A nanobody against an Hpt domain-containing protein from Ramlibacter

The surface covered by this nanobody was largely helical, with a leucine-rich patch beside a more polar stretch of histidine, threonine and glutamine. It belongs to an Hpt domain-containing protein from Ramlibacter. All structures and effects on binding described here came from computational prediction, and none from an experiment.

Target sequence: MTQLPPVVPGLDIERGLRQCGGRTPLYQALLRLYLQHSGGFGAELRGALARGDRAAAARMAHTLKGSSAQVGATRIEQLAAELESALRGQARVDDTLAQLAQLEPALSALLAALAPHLAPD

Starting nanobody sequence: EVQLVESGGGLVQAGGSLRLSCAASGSSTRSGPGRWYRQAPGKQRELVASIFDFGGTAYVDSVKGRFTISRDNAENTLYLQMNSLKPEDTAVYYCWDWFSGGGRSDYWGQGTQVTVSS

A model of the two together, with the target as the first chain:
Amino acid sequence: MTQLPPVVPGLDIERGLRQCGGRTPLYQALLRLYLQHSGGFGAELRGALARGDRAAAARMAHTLKGSSAQVGATRIEQLAAELESALRGQARVDDTLAQLAQLEPALSALLAALAPHLAPD
Amino acid sequence: EVQLVESGGGLVQAGGSLRLSCAASGSSTRSGPGRWYRQAPGKQRELVASIFDFGGTAYVDSVKGRFTISRDNAENTLYLQMNSLKPEDTAVYYCWDWFSGGGRSDYWGQGTQVTVSS
Repeated sequence: MTQLPPVVPGLDIERGLRQCGGRTPLYQALLRLYLQHSGGFGAELRGALARGDRAAAARMAHTLKGSSAQVGATRIEQLAAELESALRGQARVDDTLAQLAQLEPALSALLAALAPHLAPD
Repeated sequence: EVQLVESGGGLVQAGGSLRLSCAASGSSTRSGPGRWYRQAPGKQRELVASIFDFGGTAYVDSVKGRFTISRDNAENTLYLQMNSLKPEDTAVYYCWDWFSGGGRSDYWGQGTQVTVSS
């Protein structure tokens, strides 16, 4: 991949690049890691909720929030923050599953938008 | 409140090695990316290395192959192994880390000086 498009919905490229000191190859490396590691979030979170492990689910949401902030994935960062807050509070499982149902398609759309532009090597 | 304390800096000759450590005071679980930054005199702080919770790492090109970021979950400590040091690596090195809880999630260390003599 040689260049990101100037606009990727849900991704604040200027913020992500600024956090990398304007170094495009470093930013692209972080985006590749994000792509490689974020796609399983929904399945992993549902698994944690199914076994009643809210603490693990909250940590997963917190991790996604941080990774998303790092690359400038601002919509996913916000949805992950809301999910983390609900999981650390007393929200019902149904409400957290509804939040996940909003987050999953947004994450999938972002990752699908990034993948054609982030070839390995 | 979380405080990050860097250690392991110092004066070293070109070609030498140092290992920086970033220990968290206060017991919170790191849950997100960890980073090392550096700031040379008269320059802006720049990202040097990043590590994700799953172990994936990324580096600025000028340190690739020479520096290794790692994390020890048992010690709650972030590391930067710096090999084949060059005078251009002279800077104050800062850790940055992501913690769960509270309103603020990211924290910076106070910095440790690394000086590489030619």

Numbering runs sequentially along each chain and follows no antibody scheme. In the starting model, the binder's CDR2 lay across the target's Leu30, Leu33, His37, Thr63 and Gln70. CDR1 and CDR3 met around the target's His62 and Gly66, while the framework reached its Cys20, Arg23 and Leu26. Each variant was made from the best design so far, called the current lead.

Variant 1. Introducing R35Y gave a predicted decline in binding. The binder's Arg35, in CDR1, had rested against the target's Gln70, and with tyrosine there the model found no reliable placement for the nanobody. A rigid, uncharged ring may have been a poor substitute for a flexible, charged side chain beside this polar residue.

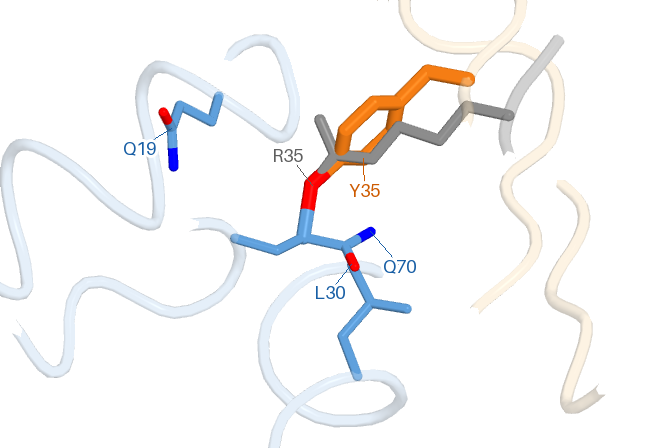
R35Y near the target's Gln19, Leu30 and Gln70, with the old side chain in gray, the new one in orange and target residues in blue. Each close-up shows one of several predicted models, with close polar atoms joined by dashes; the text goes by what most predictions agree on, which may be fewer bonds.

Variant 2. R35H was worth a look because it hardly moved predicted binding. The binder's His35 only grazed the target's Gln19 and Gln70, and the nanobody shifted. Its Phe52 gained contact with the target's Val71 and its Phe54 with Thr63, while its Ser31, Ser50 and Trp98 lost hydrogen bonds to Thr63, Gln70 and His62, respectively. New packing may have offset those losses. The starting design remained the current lead.

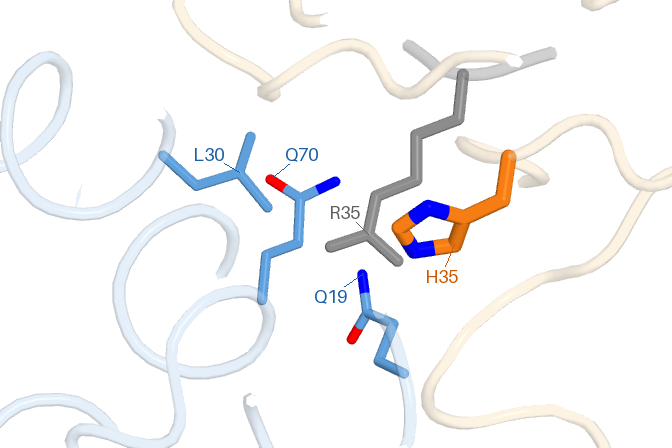
R35H with the target's Gln19, Leu30 and Gln70.

Variant 3. With S50G, the binder was predicted to hold the target less tightly. Its Ser50, in CDR2, had formed a hydrogen bond with the target's Gln70, and the glycine variant could not be positioned with confidence. Glycine lacks the hydroxyl and makes the backbone more flexible, and either change could have contributed.

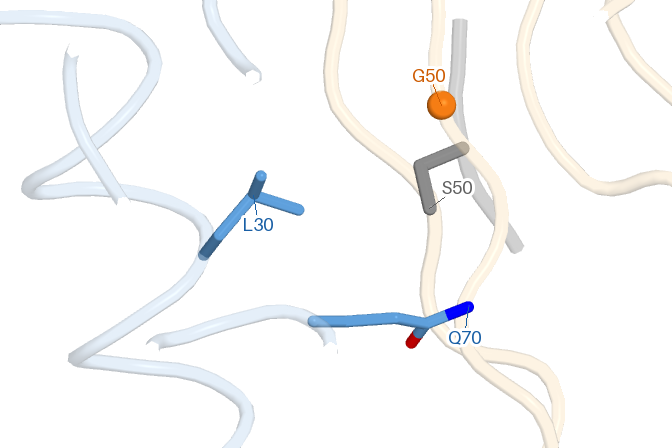
S50G with the target's Leu30 and Gln70.

Variant 4. Computationally, the binder carrying G56T bound unfavorably compared with the current lead. Its Gly56, in CDR2, had only brushed the target's Leu33, and threonine left the arrangement of the complex uncertain. So faint a contact explained little. Glycine allows backbone angles that are difficult for a branched residue, so the loop's shape may have suffered.

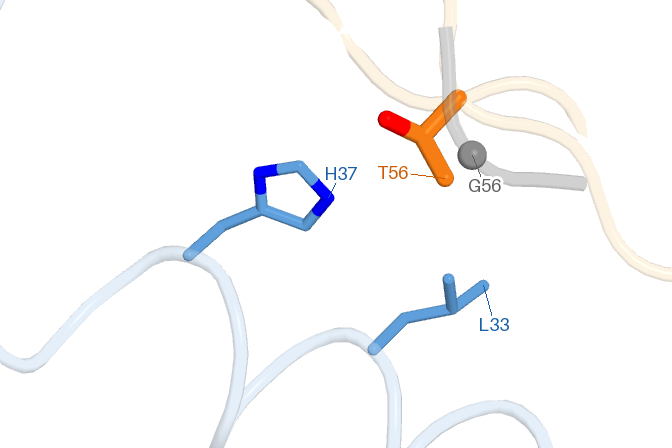
G56T with the target's Leu33 and His37.

Variant 5. Swapping in R35I left the nanobody a weaker binder in the prediction. The contact between the binder's Arg35 and the target's Gln70 gave way to a model with no dependable binding mode. Isoleucine is shorter than arginine and has no polar group to offer a glutamine, which may explain why it fared worse than histidine.

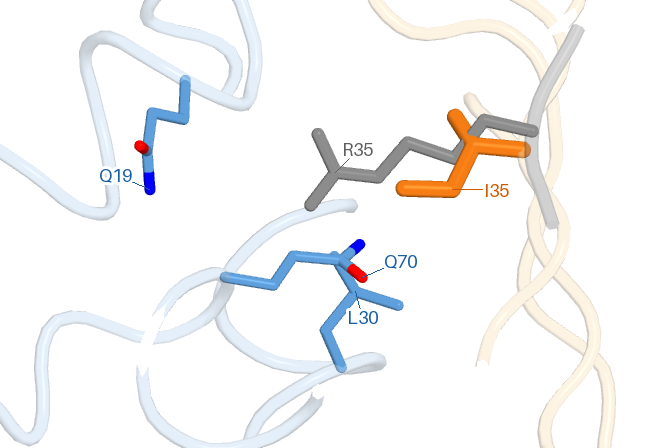
R35I with the target's Gln19, Leu30 and Gln70.

Variant 6. Introducing F54I lowered predicted binding. The binder's Phe54, in CDR2, had lain against the target's His37, whereas the isoleucine variant did not settle convincingly on the target. Both side chains are hydrophobic, so the reach and flat face of the aromatic ring probably mattered beside the histidine.

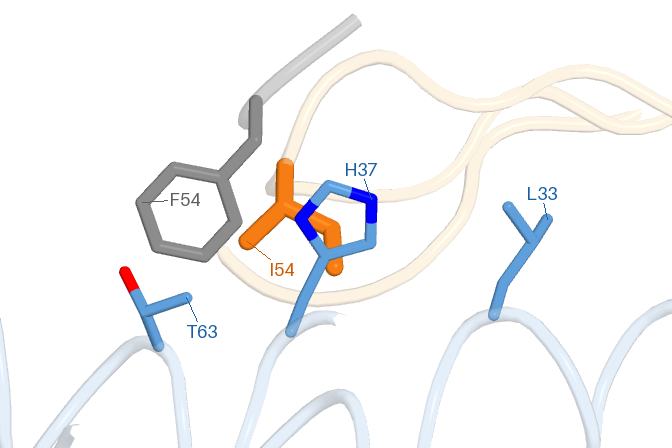
F54I with the target's Leu33, His37 and Thr63.

Variant 7. D53G merited a look because it impaired modelled binding. The binder's Asp53, between the two CDR2 phenylalanines, had both touched the target's Thr63 and formed a hydrogen bond with it. With glycine, no trustworthy complex emerged. Removing the carboxylate took away a polar partner for the threonine and may also have loosened the loop.

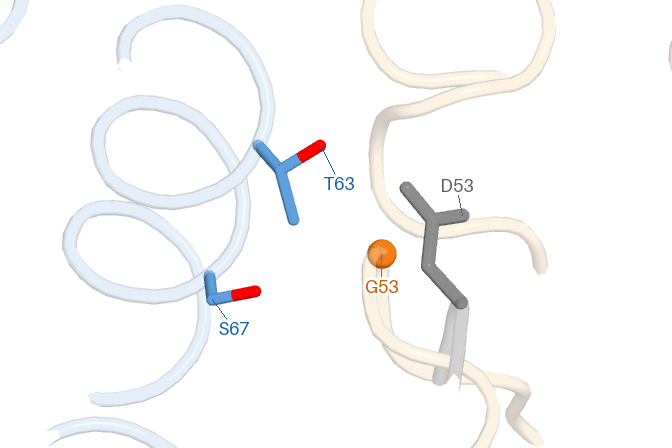
D53G with the target's Thr63 and Ser67.

Variant 8. With T29S, the binder appeared in the model to bind more tightly. Its Thr29, in CDR1, had made no consistent target contact, and serine only skimmed the target's Lys65. The nanobody shifted, bringing its Phe52 against the target's Val71 and its Phe54 against Thr63 and Ser67. Its Ser31 lost the hydrogen bond to Thr63, and its Pro33 came away from Gly66 and Gln70. The benefit was probably indirect, although similar phenylalanine contacts had brought no net gain with R35H. This variant became the current lead.

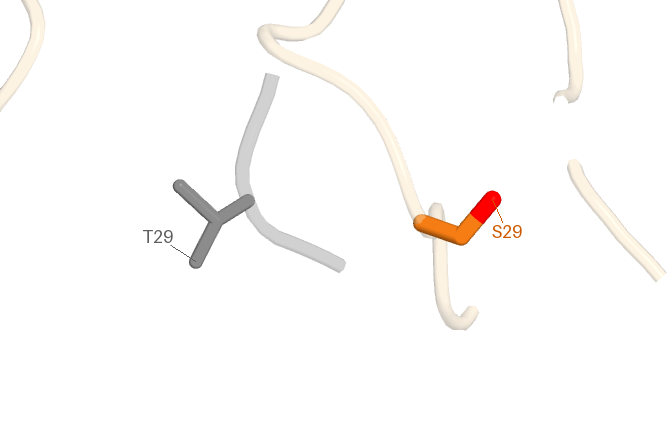
T29S, with the old binder laid onto the new pose and no target residue near enough to draw.

Variant 9. Computationally, the binder carrying R30I bound favorably compared with the current lead. Its Arg30, in CDR1, had been at the very edge of the target's Lys65, and isoleucine made no lasting target contact. The binder's Pro33, however, returned to the target's Gly66. Removing a positive charge near a lysine may have eased repulsion, or the loop may have sat better. The contacts could not distinguish these explanations. The current lead now carried T29S/R30I.

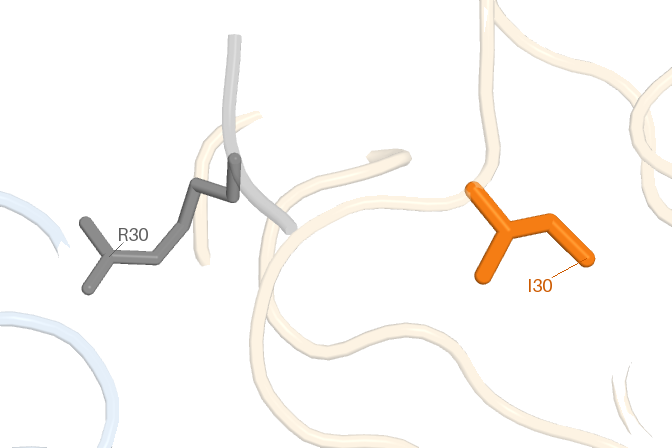
R30I, with the old binder laid onto the new pose and no target residue near enough to draw.

Variant 10. Swapping in D53N left the nanobody a much weaker binder by prediction. Its Asp53 had still been touching and hydrogen bonding with the target's Thr63, but the asparagine variant had no reliable placement. Asparagine keeps nearly the same size and shape while losing the charge and replacing an acceptor oxygen with a donor group. Together with D53G, this suggested a need for the carboxylate itself.

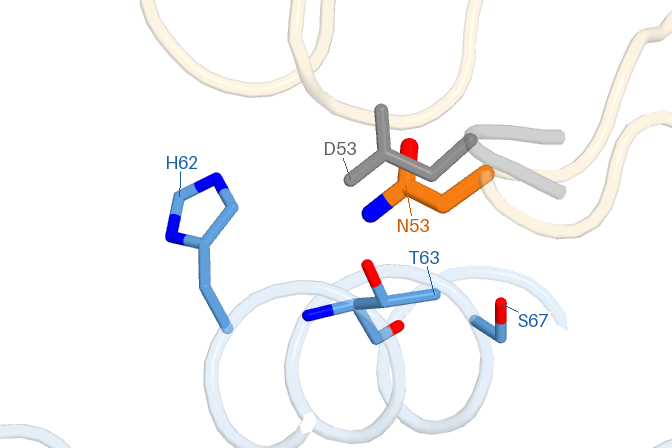
D53N with the target's His62, Thr63 and Ser67.

Variant 11. Introducing R35G brought a steep decline in predicted binding. In the current lead, the binder's Arg35 lay against the target's Gln70 and also formed a hydrogen bond to its backbone. Glycine could supply neither side-chain interaction, and the model no longer placed the nanobody with confidence. Arginine's length probably helped it deliver a donor to that backbone.

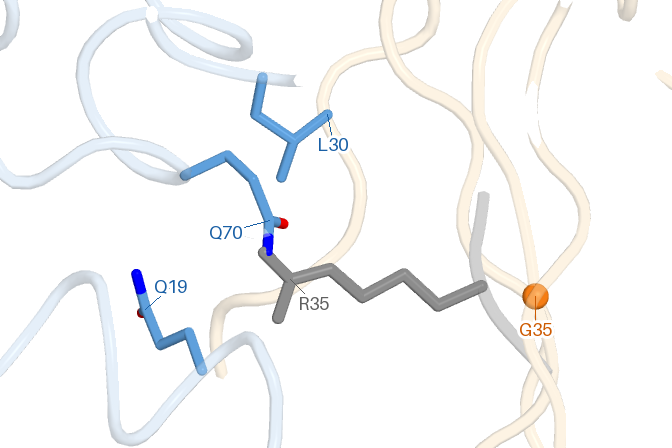
R35G with the target's Gln19, Leu30 and Gln70.

Variant 12. S105G was worth examining because it left computed binding about where it was. Neither serine nor glycine at this CDR3 position touched the target consistently, which fitted the neutral result. The binder's Trp98 lost a contact with the target's Arg15, apparently at little cost. The mutation was not carried forward.

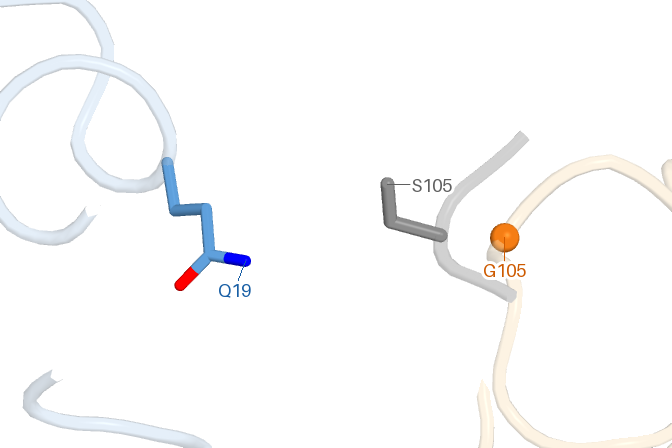
S105G with the target's Gln19.

Variant 13. With F52I, the binder was predicted to bind far less tightly. Its Phe52, in CDR2, had nestled among the target's Leu30, Leu33, Ser67, Gln70 and Val71, and the isoleucine variant found no convincing position. The ring had bridged the leucine patch and the helix bearing Gln70. A smaller, branched side chain presumably could not span that space, despite being hydrophobic.

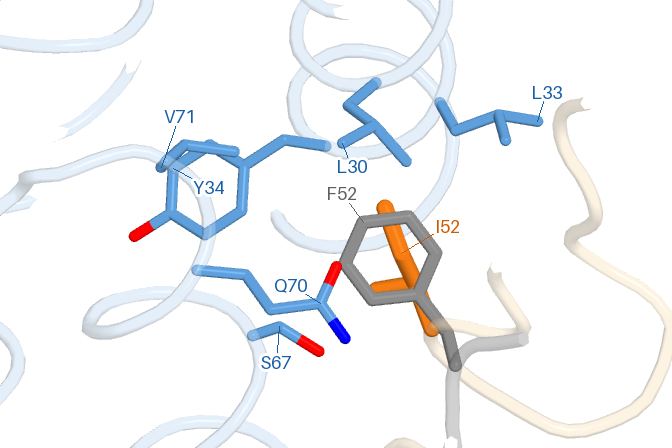
F52I with the target's Leu30, Leu33, Tyr34, Ser67, Gln70 and Val71.

Variant 14. Computationally, the binder carrying A58V bound better than the current lead. Its Ala58, in CDR2, had touched only the target's Leu30, while valine reached Leu26 and Ala29 as well. The binder's Trp98 also gained contact with the target's Gln70 and lost it with Arg15. Valine's additional methyl groups probably covered more of the nonpolar helix face and shielded it from water. The current lead became T29S/R30I/A58V.

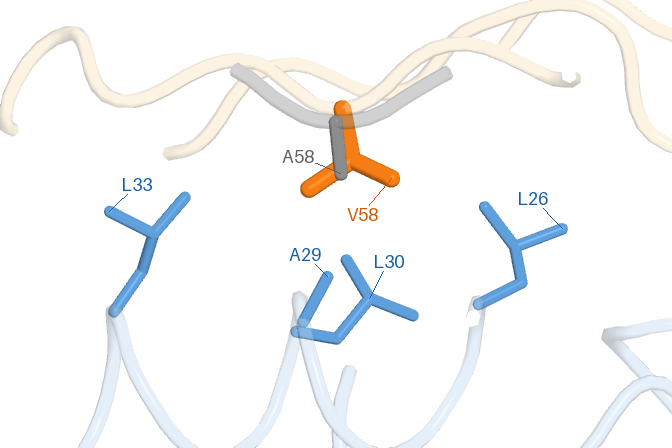
A58V with the target's Leu26, Ala29, Leu30 and Leu33.

Variant 15. Swapping in D53N, this time alongside Val58, again left a much weaker binder in the model. In this lead, the binder's Asp53 touched the target's Thr63 without a hydrogen bond. Asparagine kept that contact and added a hydrogen bond to the backbone of the target's His62. Elsewhere, the binder's Val58 lost the target's Leu26, its Val60 lost Arg23, and its Phe99 lost His62. The bond to Thr63 therefore could not fully explain the preference for aspartate, whose charge may have helped seat the loop.

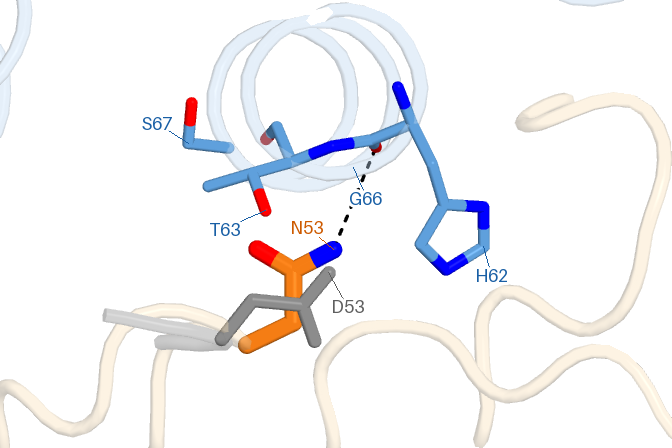
D53N with the target's His62, Thr63, Gly66 and Ser67.

Variant 16. Introducing F52S caused a large drop in predicted binding. The binder gave up the ring that had touched the target's Leu30, Leu33, Ser67, Gln70 and Val71, and its position became uncertain. Small, polar serine would be expected to leave this partly hydrophobic hollow unfilled. As with isoleucine, the result pointed to a need for a broad nonpolar side chain.

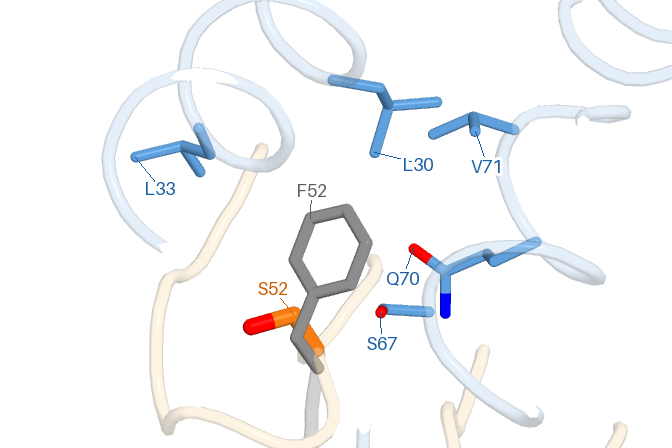
F52S, with the variant laid onto the earlier design's pose and the target's Leu30, Leu33, Ser67, Gln70 and Val71 drawn.

Variant 17. R35T deserved a look because it severely impaired predicted binding. The binder's Arg35 had provided both packing and a hydrogen bond to the backbone of the target's Gln70, and no dependable complex formed with threonine. Its hydroxyl can donate a hydrogen bond but probably sat too close to the binder's own backbone to reach the target.

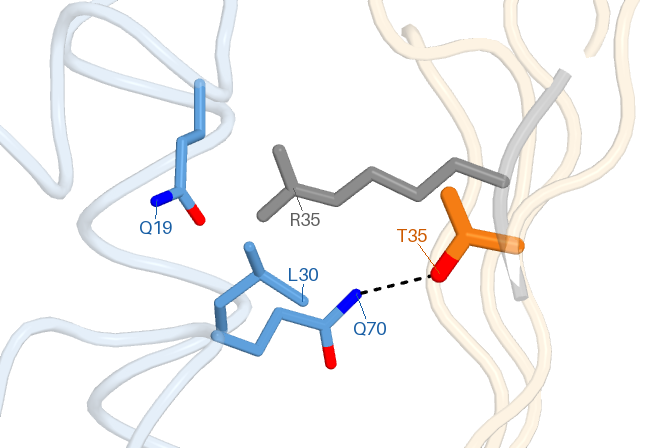
R35T with the target's Gln19, Leu30 and Gln70.

The best design overall carried T29S/R30I/A58V. It was predicted to bind far better than the starting nanobody, and its interface was modelled with confidence.

Final nanobody sequence: EVQLVESGGGLVQAGGSLRLSCAASGSSSISGPGRWYRQAPGKQRELVASIFDFGGTVYVDSVKGRFTISRDNAENTLYLQMNSLKPEDTAVYYCWDWFSGGGRSDYWGQGTQVTVSS

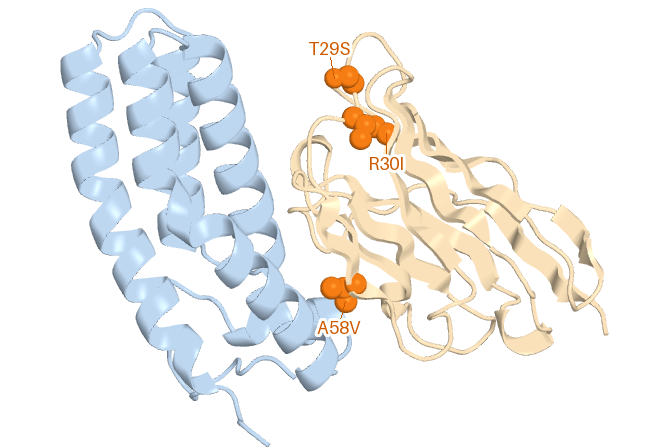
The final complex, with the target in pale blue, the binder in pale orange and side chains that differ from the start as orange spheres.

The predictions favored a binder with aromatic rings at CDR2 positions 52 and 54, one filling the space between the target's leucines and Val71, the other lying against His37. They favored aspartate between the rings, beside the target's Thr63, and valine over alanine at position 58, facing Leu26, Ala29 and Leu30. The target's Gln70 was best served by polar partners, the binder's Ser50 and Arg35. Histidine was the only replacement tolerated at position 35, and it was tested only in the starting design. At the edge of the interface, Ser29 and Ile30 were preferred, probably for indirect reasons.

The final model also placed the binder's Trp98 against the target's Gln19, Ala69 and Gln70, its Phe99 against His62, Lys65 and Gly66, and its Glu46 in a salt bridge with Arg23, although no mutation tested these positions. On the binder, the predictions argued against shrinking either CDR2 ring, neutralizing Asp53, removing the Ser50 hydroxyl, replacing Gly56 with threonine, or putting tyrosine, isoleucine, glycine or threonine at position 35.